Q: The target is ribonuclease VapC from Actinomycetes: MIYLDSSALVTLIAERTYAAELRHFLGLRPHRPQGTSTVGFVETVRALDRIGDFPSAMRTLTTEYTEVEVTARVRDRAARLPARVRTLDAIHIASAQVLGPALDCLVTYDKRLLEVARSVGLPAEAPGLA

The starting nanobody is: QVQLQESGGGLVQAGGSLRLSCTASGRTLDDYVMGWFRQAPGKEREFVATVGGDGGDTDYADSVKGRFTISRDNAKNTVYLQMNSLKPEDTAVYYCAATLPFLRGKNLPFFYWGQGTQVTVSS

Structure prediction before any mutation:
């Protein structure tokens, strides 16, 4: 499964910087499920609403992406991450961690989340970012 | 680690009934979403039915609604597909499958699959 945070989803959906690189990266992996956390859905819809012209955002996301639920296990793992990690970033990290062997990679363009993901040994990608 | 084994397939006349079973080993699947899929020769594998971990939240393909019933017995780590009013177009290999318990969505990824059991419906 390819786990995308809200920065990756907004990049792809709103065609931000690196959207072409991200689309190419995903195109090389055509049979891998794509998804995000419950909070990733909320973050993405709210970010697209601020940009505007995305009236079907939640329906599109729930149709095309798998939800990783914020369970008690995700909550407890997220709470144990270092205090310097933002709360939503900790939930993204924990949500990717509970996938275990089912995780192919975590995709994000948030440099802080990318650093944290790599520091805890998750395979993390930001296609196009140097 | 998780192994799924289907049983109960066979040859049956149109209008008949058959009950498929799927037993899991290696791990208890009490909270997993379980499903049945089928593949006819020369066709893509298609969704048949799913059931939630408590035996609720059932879903069915339109082609089988009212004829097929999915159920589970968590004490036996087993999922059933009761197939009634069988038609020749129901002929396929039937696969049992499971997804991770914390995943949700319309197109759930199933990570564990059985080897399949053949169902043949003669006219």
């Amino acid at each position: 499964m390819i786990y995308l945070d809200s920065s990756a989803l907004v990049t792809l959906i709103a065609e931000r910087t690196y959207a072409a690189e991200l689309r190419h990266f995903l195109g090389l992996r055509p049979h891998r499920p794509q998804g995000t956390s419950t909070v990733g859905f909320v973050e993405t819809v709210r970010a697209l609403d601020r940009i505007g012209d995305f009236p079907s955002a939640m329906r599109t996301l729930t149709t095309e992406y798998t939800e990783v639920e914020v369970t008690a296990r995700v909550r407890d793992r997220a709470a144990r991450l270092p205090a310097r990690v933002r709360t939503l970033d900790a939930i993204h990290i924990a949500s990717a961690q509970v996938l275990g062997p089912a995780l192919d990679c975590l995709v994000t363009y948030d440099k802080r989340l990318l650093e944290v993901a790599r520091s805890v040994g998750l395979p993390a990608e930001a296609p196009g970012l140097a | 680690q998780v192994q799924l084994q289907e049983s109960g397939g066979g040859l049956v006349q149109a209008g008949g009934s058959l009950r498929l079973s799927c037993t899991a080993s290696g791990r208890t699947l009490d909270d997993y979403v379980m499903g049945w899929f089928r593949q006819a020769p020369g066709k893509e594998r298609e969704f048949v039915a799913t059931v939630g971990g408590d035996g609720g939240d059932t879903d069915y393909a339109d082609s089988v609604k009212g004829r097929f019933t999915i159920s589970r017995d968590n004490a036996k780590n087993t999922v059933y597909l009761q197939m009634n009013s069988l038609k020749p177009e129901d002929t396929a290999v039937y696969y049992c499958a499971a997804t991770l318990p914390f995943l949700r969505g319309k197109n759930l990824p199933f990570f564990y699959w059985g080897q399949g059991t053949q169902v043949t419906v003669s006219s």

A: All structures and binding effects here are computed predictions, not measurements.

Q: Numbering each chain sequentially, the first round is p.Leu103Pro, in the binder's CDR3 loop, where leucine rests against target Thr66 and Val68. Does this improve binding?

A: No, a large regression is predicted. The variant has no reliable placement on the target. Proline probably both removes leucine's packing and restricts the backbone.

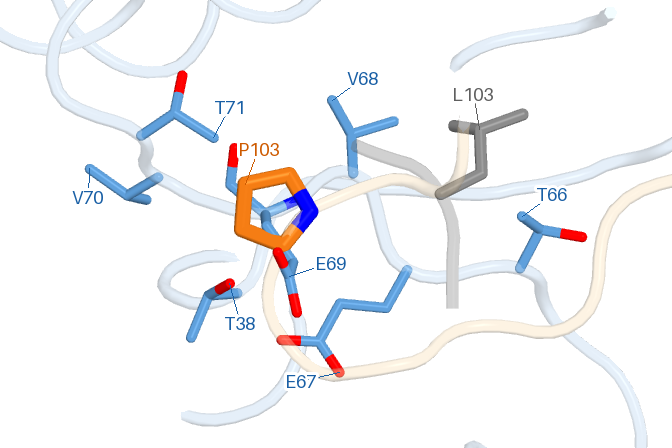
p.Leu103Pro overlaid on the earlier pose, with the old side chain gray, the new one orange, and target residues, including Thr66 and Val68, blue. Throughout, dashed lines are the polar contacts of just the one model drawn; the text follows the consensus of the predictions, so the two can differ.

Q: Binder Arg104 makes a backbone hydrogen bond with target Glu67 and lies against Glu69, forming a salt bridge. What's the likely effect of p.Arg104Gln?

A: Likely a large loss in binding. No trustworthy complex emerges. Glutamine lacks the charge, but the contacts cannot establish that as the cause.

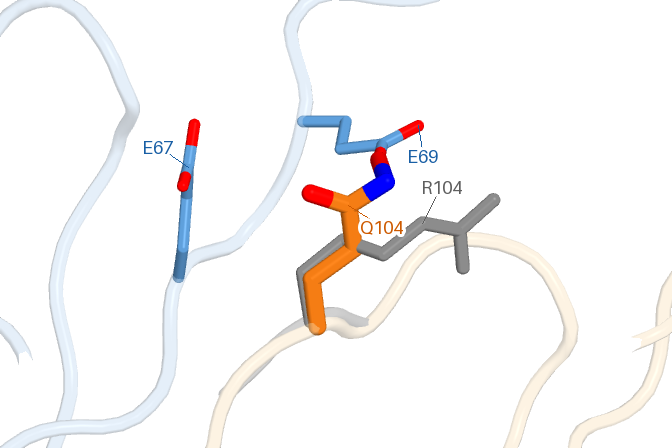
p.Arg104Gln with target Glu67 and Glu69.

Q: Binder Gly105 has no steady target contact. Pick the right word for binding after p.Gly105Ser: stronger or weaker?

A: Stronger, as modelled, so this becomes the running best. Serine settles against target Thr66. It may help by adding that contact and by making the loop less flexible.

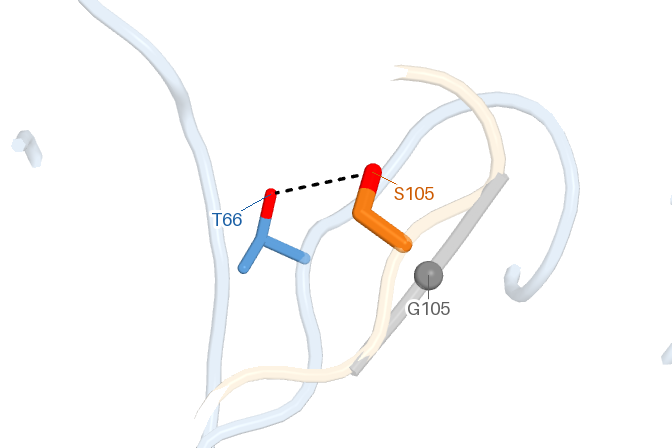
p.Gly105Ser with target Thr66.

Q: With p.Arg104Pro, the binder loses the arginine that pairs with target Glu67 and Glu69. Is that better, worse, or the same as the running best?

A: Far worse in the prediction, with no dependable pose. Proline has no backbone amide hydrogen to donate and constrains the chain, so it probably disrupts the pairing with Glu67.

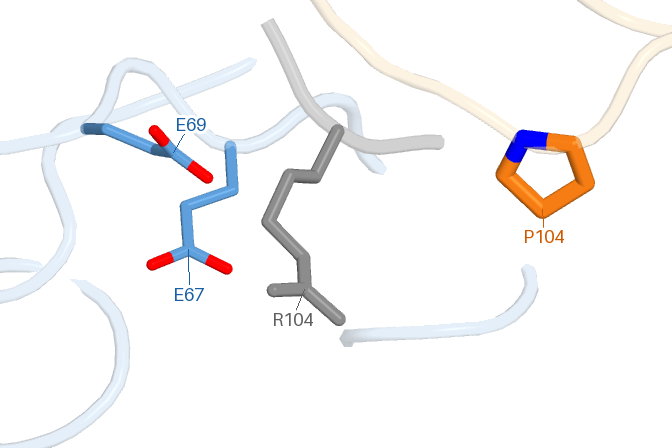
p.Arg104Pro overlaid on the earlier pose, with target Glu67 and Glu69.

Q: In the running best, binder Lys106 leans on target Thr63. After p.Lys106Thr, how well does it bind?

A: Probably about as well as before, so lysine stays. Threonine forms a hydrogen bond to the backbone of Thr63, apparently trading one contact for another of similar value.

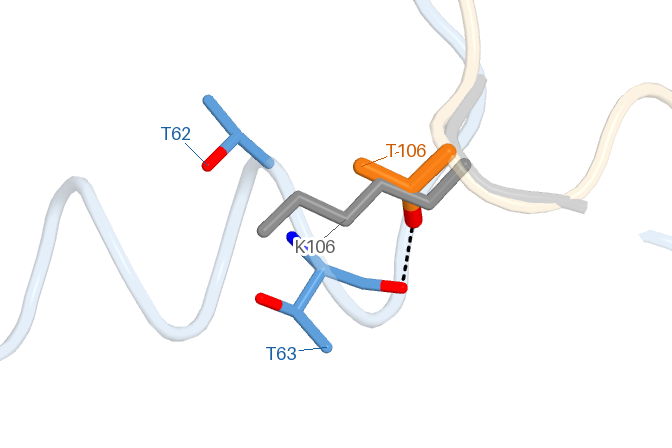
p.Lys106Thr with target Thr62 and Thr63.

Q: Binder Leu100 only grazes target Leu99 and Ala102. Quick check on p.Leu100Pro: gain, loss, or wash?

A: A predicted gain, and it joins Ser105 in the running best. Proline makes no lasting target contact, so contacts don't explain this. Its rigidity may favor a loop shape suited to the target.

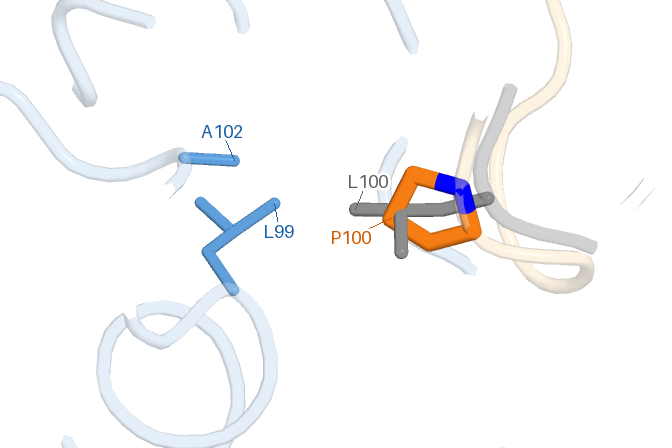
p.Leu100Pro with target Leu99 and Ala102.

Q: The substitution p.Leu103His replaces the binder leucine lying on target Thr66 and Val68. Is this an improvement in binding?

A: No, a large computed regression, and the binder's placement becomes uncertain. A flat, polar ring is probably a poor replacement for a hydrocarbon side chain against valine.

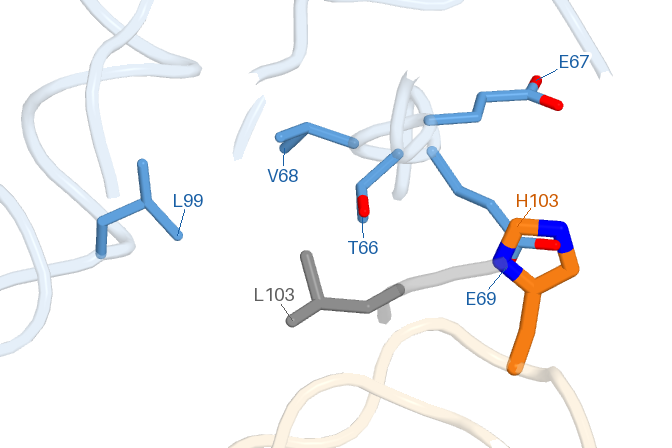
p.Leu103His overlaid on the earlier pose, with target residues including Thr66 and Val68.

Q: Binder Phe111 now sits against target Met1, Pro33 and Ala102. What's the likely effect of p.Phe111Met?

A: Likely a large loss in binding. The variant finds no convincing pose. Methionine is also hydrophobic, but its flexible chain may not cover this patch as a broad, rigid ring does.

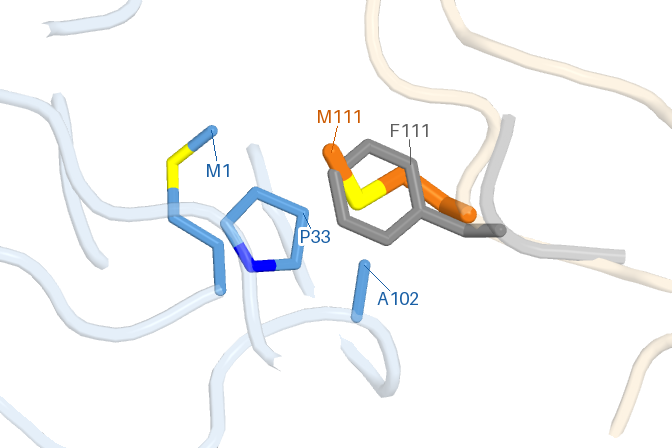
p.Phe111Met with target Met1, Pro33 and Ala102.

Q: Binder Pro101 makes no consistent target contact. Is binding stronger or weaker with p.Pro101Ala?

A: Stronger, by prediction, and Ala101 is carried forward with Pro100 and Ser105. Alanine makes no consistent contact either, leaving the cause unclear. Removing one of two consecutive prolines may let the loop settle more comfortably.

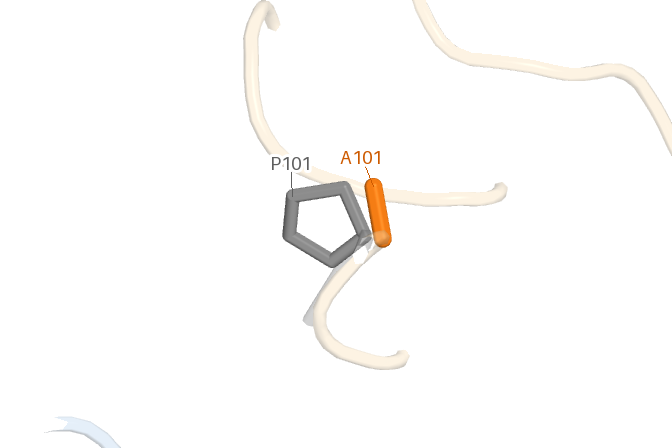
p.Pro101Ala, with no target residue near enough to draw.

Q: Binder Thr28, in CDR1, has no stable contact with the target. How well does the nanobody bind after p.Thr28Ser?

A: Probably about as well as before, and threonine stays. Serine doesn't engage the target either, so the lost methyl group presumably matters little.

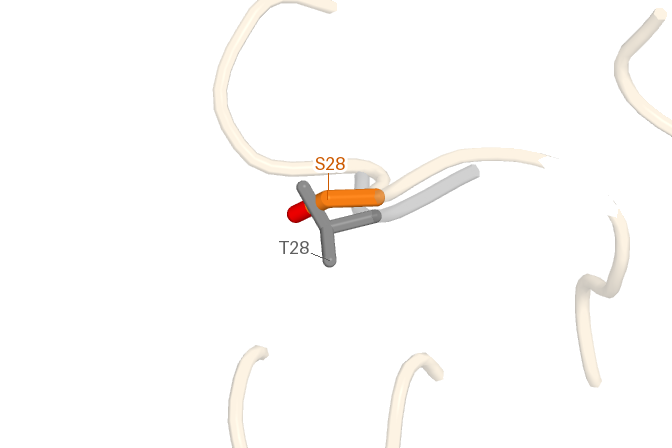
p.Thr28Ser, with no target residue within drawing range.

Q: This round, p.Arg104Ile puts a hydrophobic residue where the binder bonds to target Glu67's backbone and forms a salt bridge with Glu69. Gain, loss, or wash?

A: A predicted wash, so arginine stays. Isoleucine keeps the backbone hydrogen bond and lies against both glutamates. The salt bridge seems dispensable when backbone pairing and packing hold, so lost charge alone doesn't explain the glutamine result.

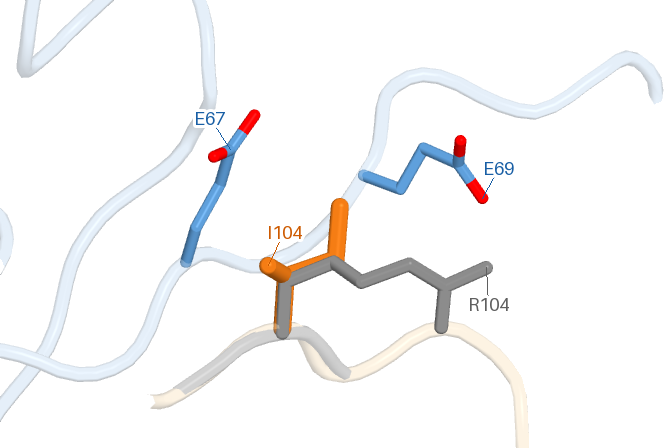
p.Arg104Ile with target Glu67 and Glu69.

Q: With p.Phe111Tyr, a hydroxyl is added to the binder ring touching target Met1, Pro33 and Ala102. Does binding improve?

A: No, the prediction is a large regression. Tyrosine keeps Met1 and Ala102 but loses Pro33. The hydroxyl's bulk or polarity may shift the ring on this nonpolar patch.

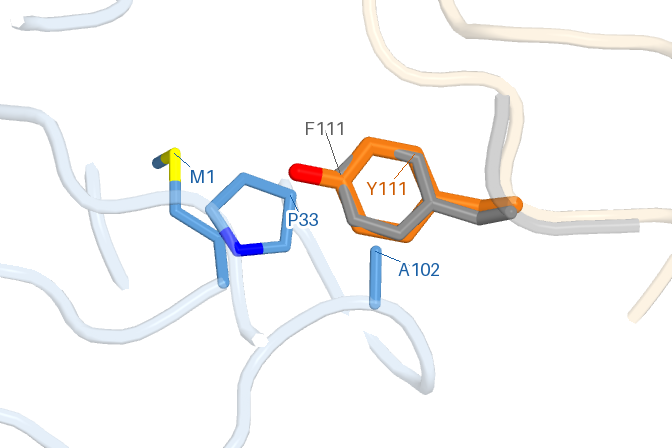
p.Phe111Tyr with target Met1, Pro33 and Ala102.

Q: Binder Phe102 nestles against target Val68, Val98 and Leu99, and its backbone hydrogen-bonds to that of Glu69. What's the likely effect of p.Phe102Tyr?

A: Likely a loss in binding. Tyrosine adds a hydrogen bond to Val98's backbone and keeps the other contacts, except Leu99. The new bond probably doesn't repay the lost packing and the cost of taking a hydroxyl out of water.

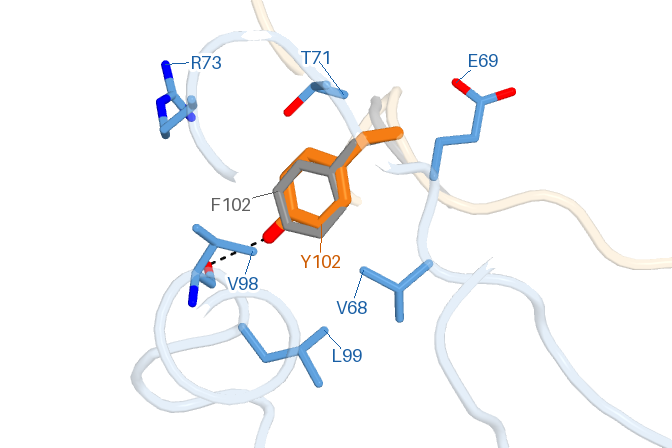
p.Phe102Tyr with target residues including Val68, Glu69, Val98 and Leu99.

Q: The substitution p.Leu103Asn puts an amide where the binder's leucine meets target Thr66 and Val68. Stronger or weaker?

A: Much weaker, as computed, with no reliable pose. Asparagine is close to leucine in size but polar. Taken with proline and histidine, it suggests this spot needs both leucine's shape and its hydrophobicity.

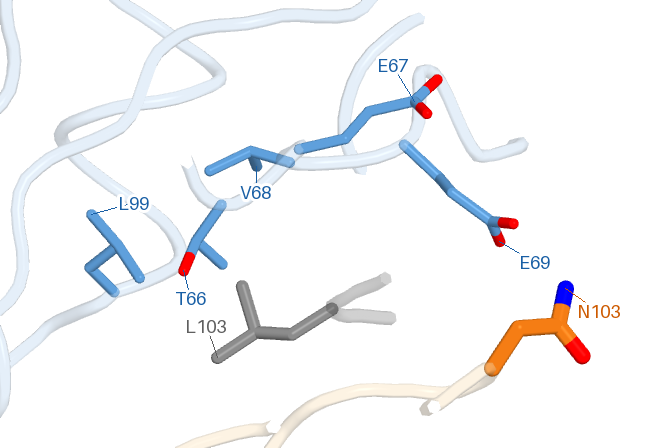
p.Leu103Asn overlaid on the earlier pose, with target residues including Thr66 and Val68.

Q: Binder Tyr112 just brushes target Leu99, Pro101 and Ala102. Is p.Tyr112Met better, worse, or the same as the running best?

A: Predicted to be worse. Methionine holds no steady target contact. Those light touches may count, or the ring may support the loop, but the contacts don't settle which.

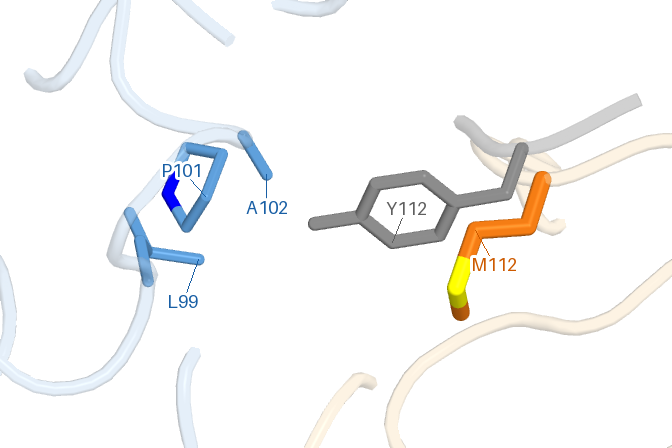
p.Tyr112Met with target Leu99, Pro101 and Ala102.

Q: Binder Arg104 still has its backbone bond to target Glu67 and its salt bridge to Glu69. After p.Arg104His, how well does the nanobody bind?

A: Probably about as well as before, and arginine remains. Histidine preserves the backbone bond, rests on both glutamates and hydrogen-bonds to Glu69. As with isoleucine, such contacts appear to make up for the salt bridge.

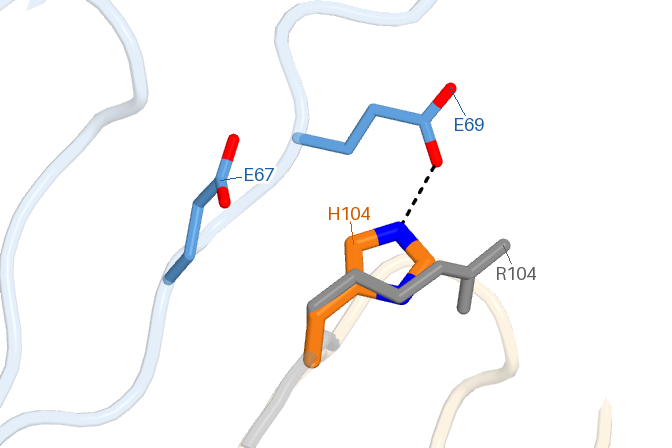
p.Arg104His with target Glu67 and Glu69.

Q: With p.Phe111Leu, a branched chain replaces the binder ring covering target Met1, Pro33 and Ala102. Gain, loss, or wash?

A: A modelled loss, though milder than with methionine or tyrosine. Leucine loses Met1 and only skims Pro33 and Ala102. It is suitably nonpolar but probably too small to span the patch.

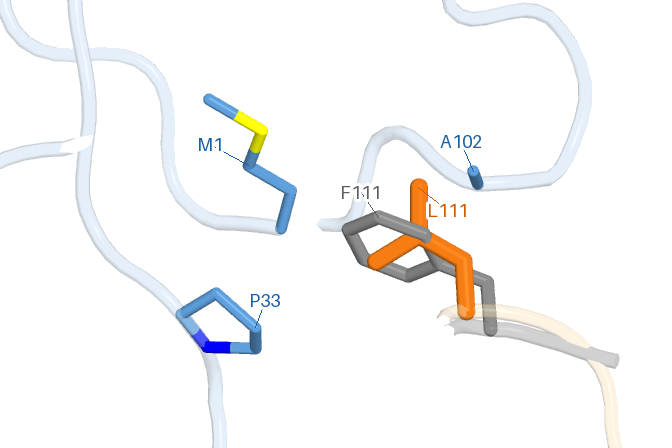
p.Phe111Leu with target Met1, Pro33 and Ala102.

Q: Binder Pro109 presses against target Pro33 and Thr66. Does p.Pro109Ala improve binding?

A: No, a regression is expected. Alanine keeps Pro33 but loses Thr66. Proline's ring probably bridges the two and may also steady the loop.

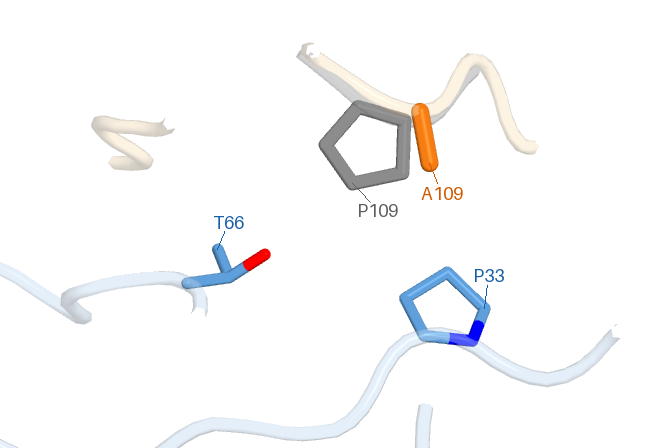
p.Pro109Ala with target Pro33 and Thr66.

Q: Which design is best overall?

A: The one carrying p.Leu100Pro, p.Pro101Ala and p.Gly105Ser. It is predicted to bind far better than the start, with a confidently modelled interface.

Its sequence is: QVQLQESGGGLVQAGGSLRLSCTASGRTLDDYVMGWFRQAPGKEREFVATVGGDGGDTDYADSVKGRFTISRDNAKNTVYLQMNSLKPEDTAVYYCAATPAFLRSKNLPFFYWGQGTQVTVSS

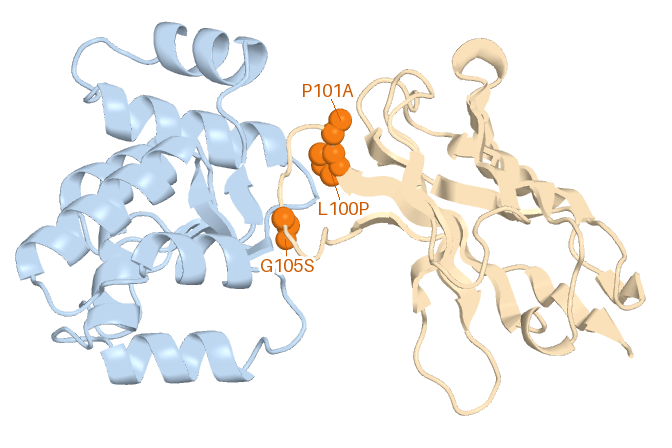
The whole final complex, with the target pale blue, the binder pale orange and the side chains that differ from the start as orange spheres.

Q: What does this target want from a binder?

A: The predictions favor an interface carried by CDR3 with closely fitted nonpolar side chains: Phe102 on target Val68, Val98 and Leu99; Leu103 on target Thr66 and Val68; Pro109 on target Pro33 and Thr66; and Phe111 on target Met1, Pro33 and Ala102.

They also favor backbone hydrogen bonds from binder positions 102 and 104 to target Glu69 and Glu67, respectively. Position 104 needs no charge, since arginine, isoleucine and histidine fare about equally. Elsewhere in the binder, they prefer Ser105, which reaches target Thr66, and Pro100 followed by Ala101, perhaps for loop shape.

They disfavor proline at binder positions 103 and 104, polar residues at 103, glutamine at 104, a hydroxyl on Phe102 or Phe111, and giving up the rings at 109, 111 and 112.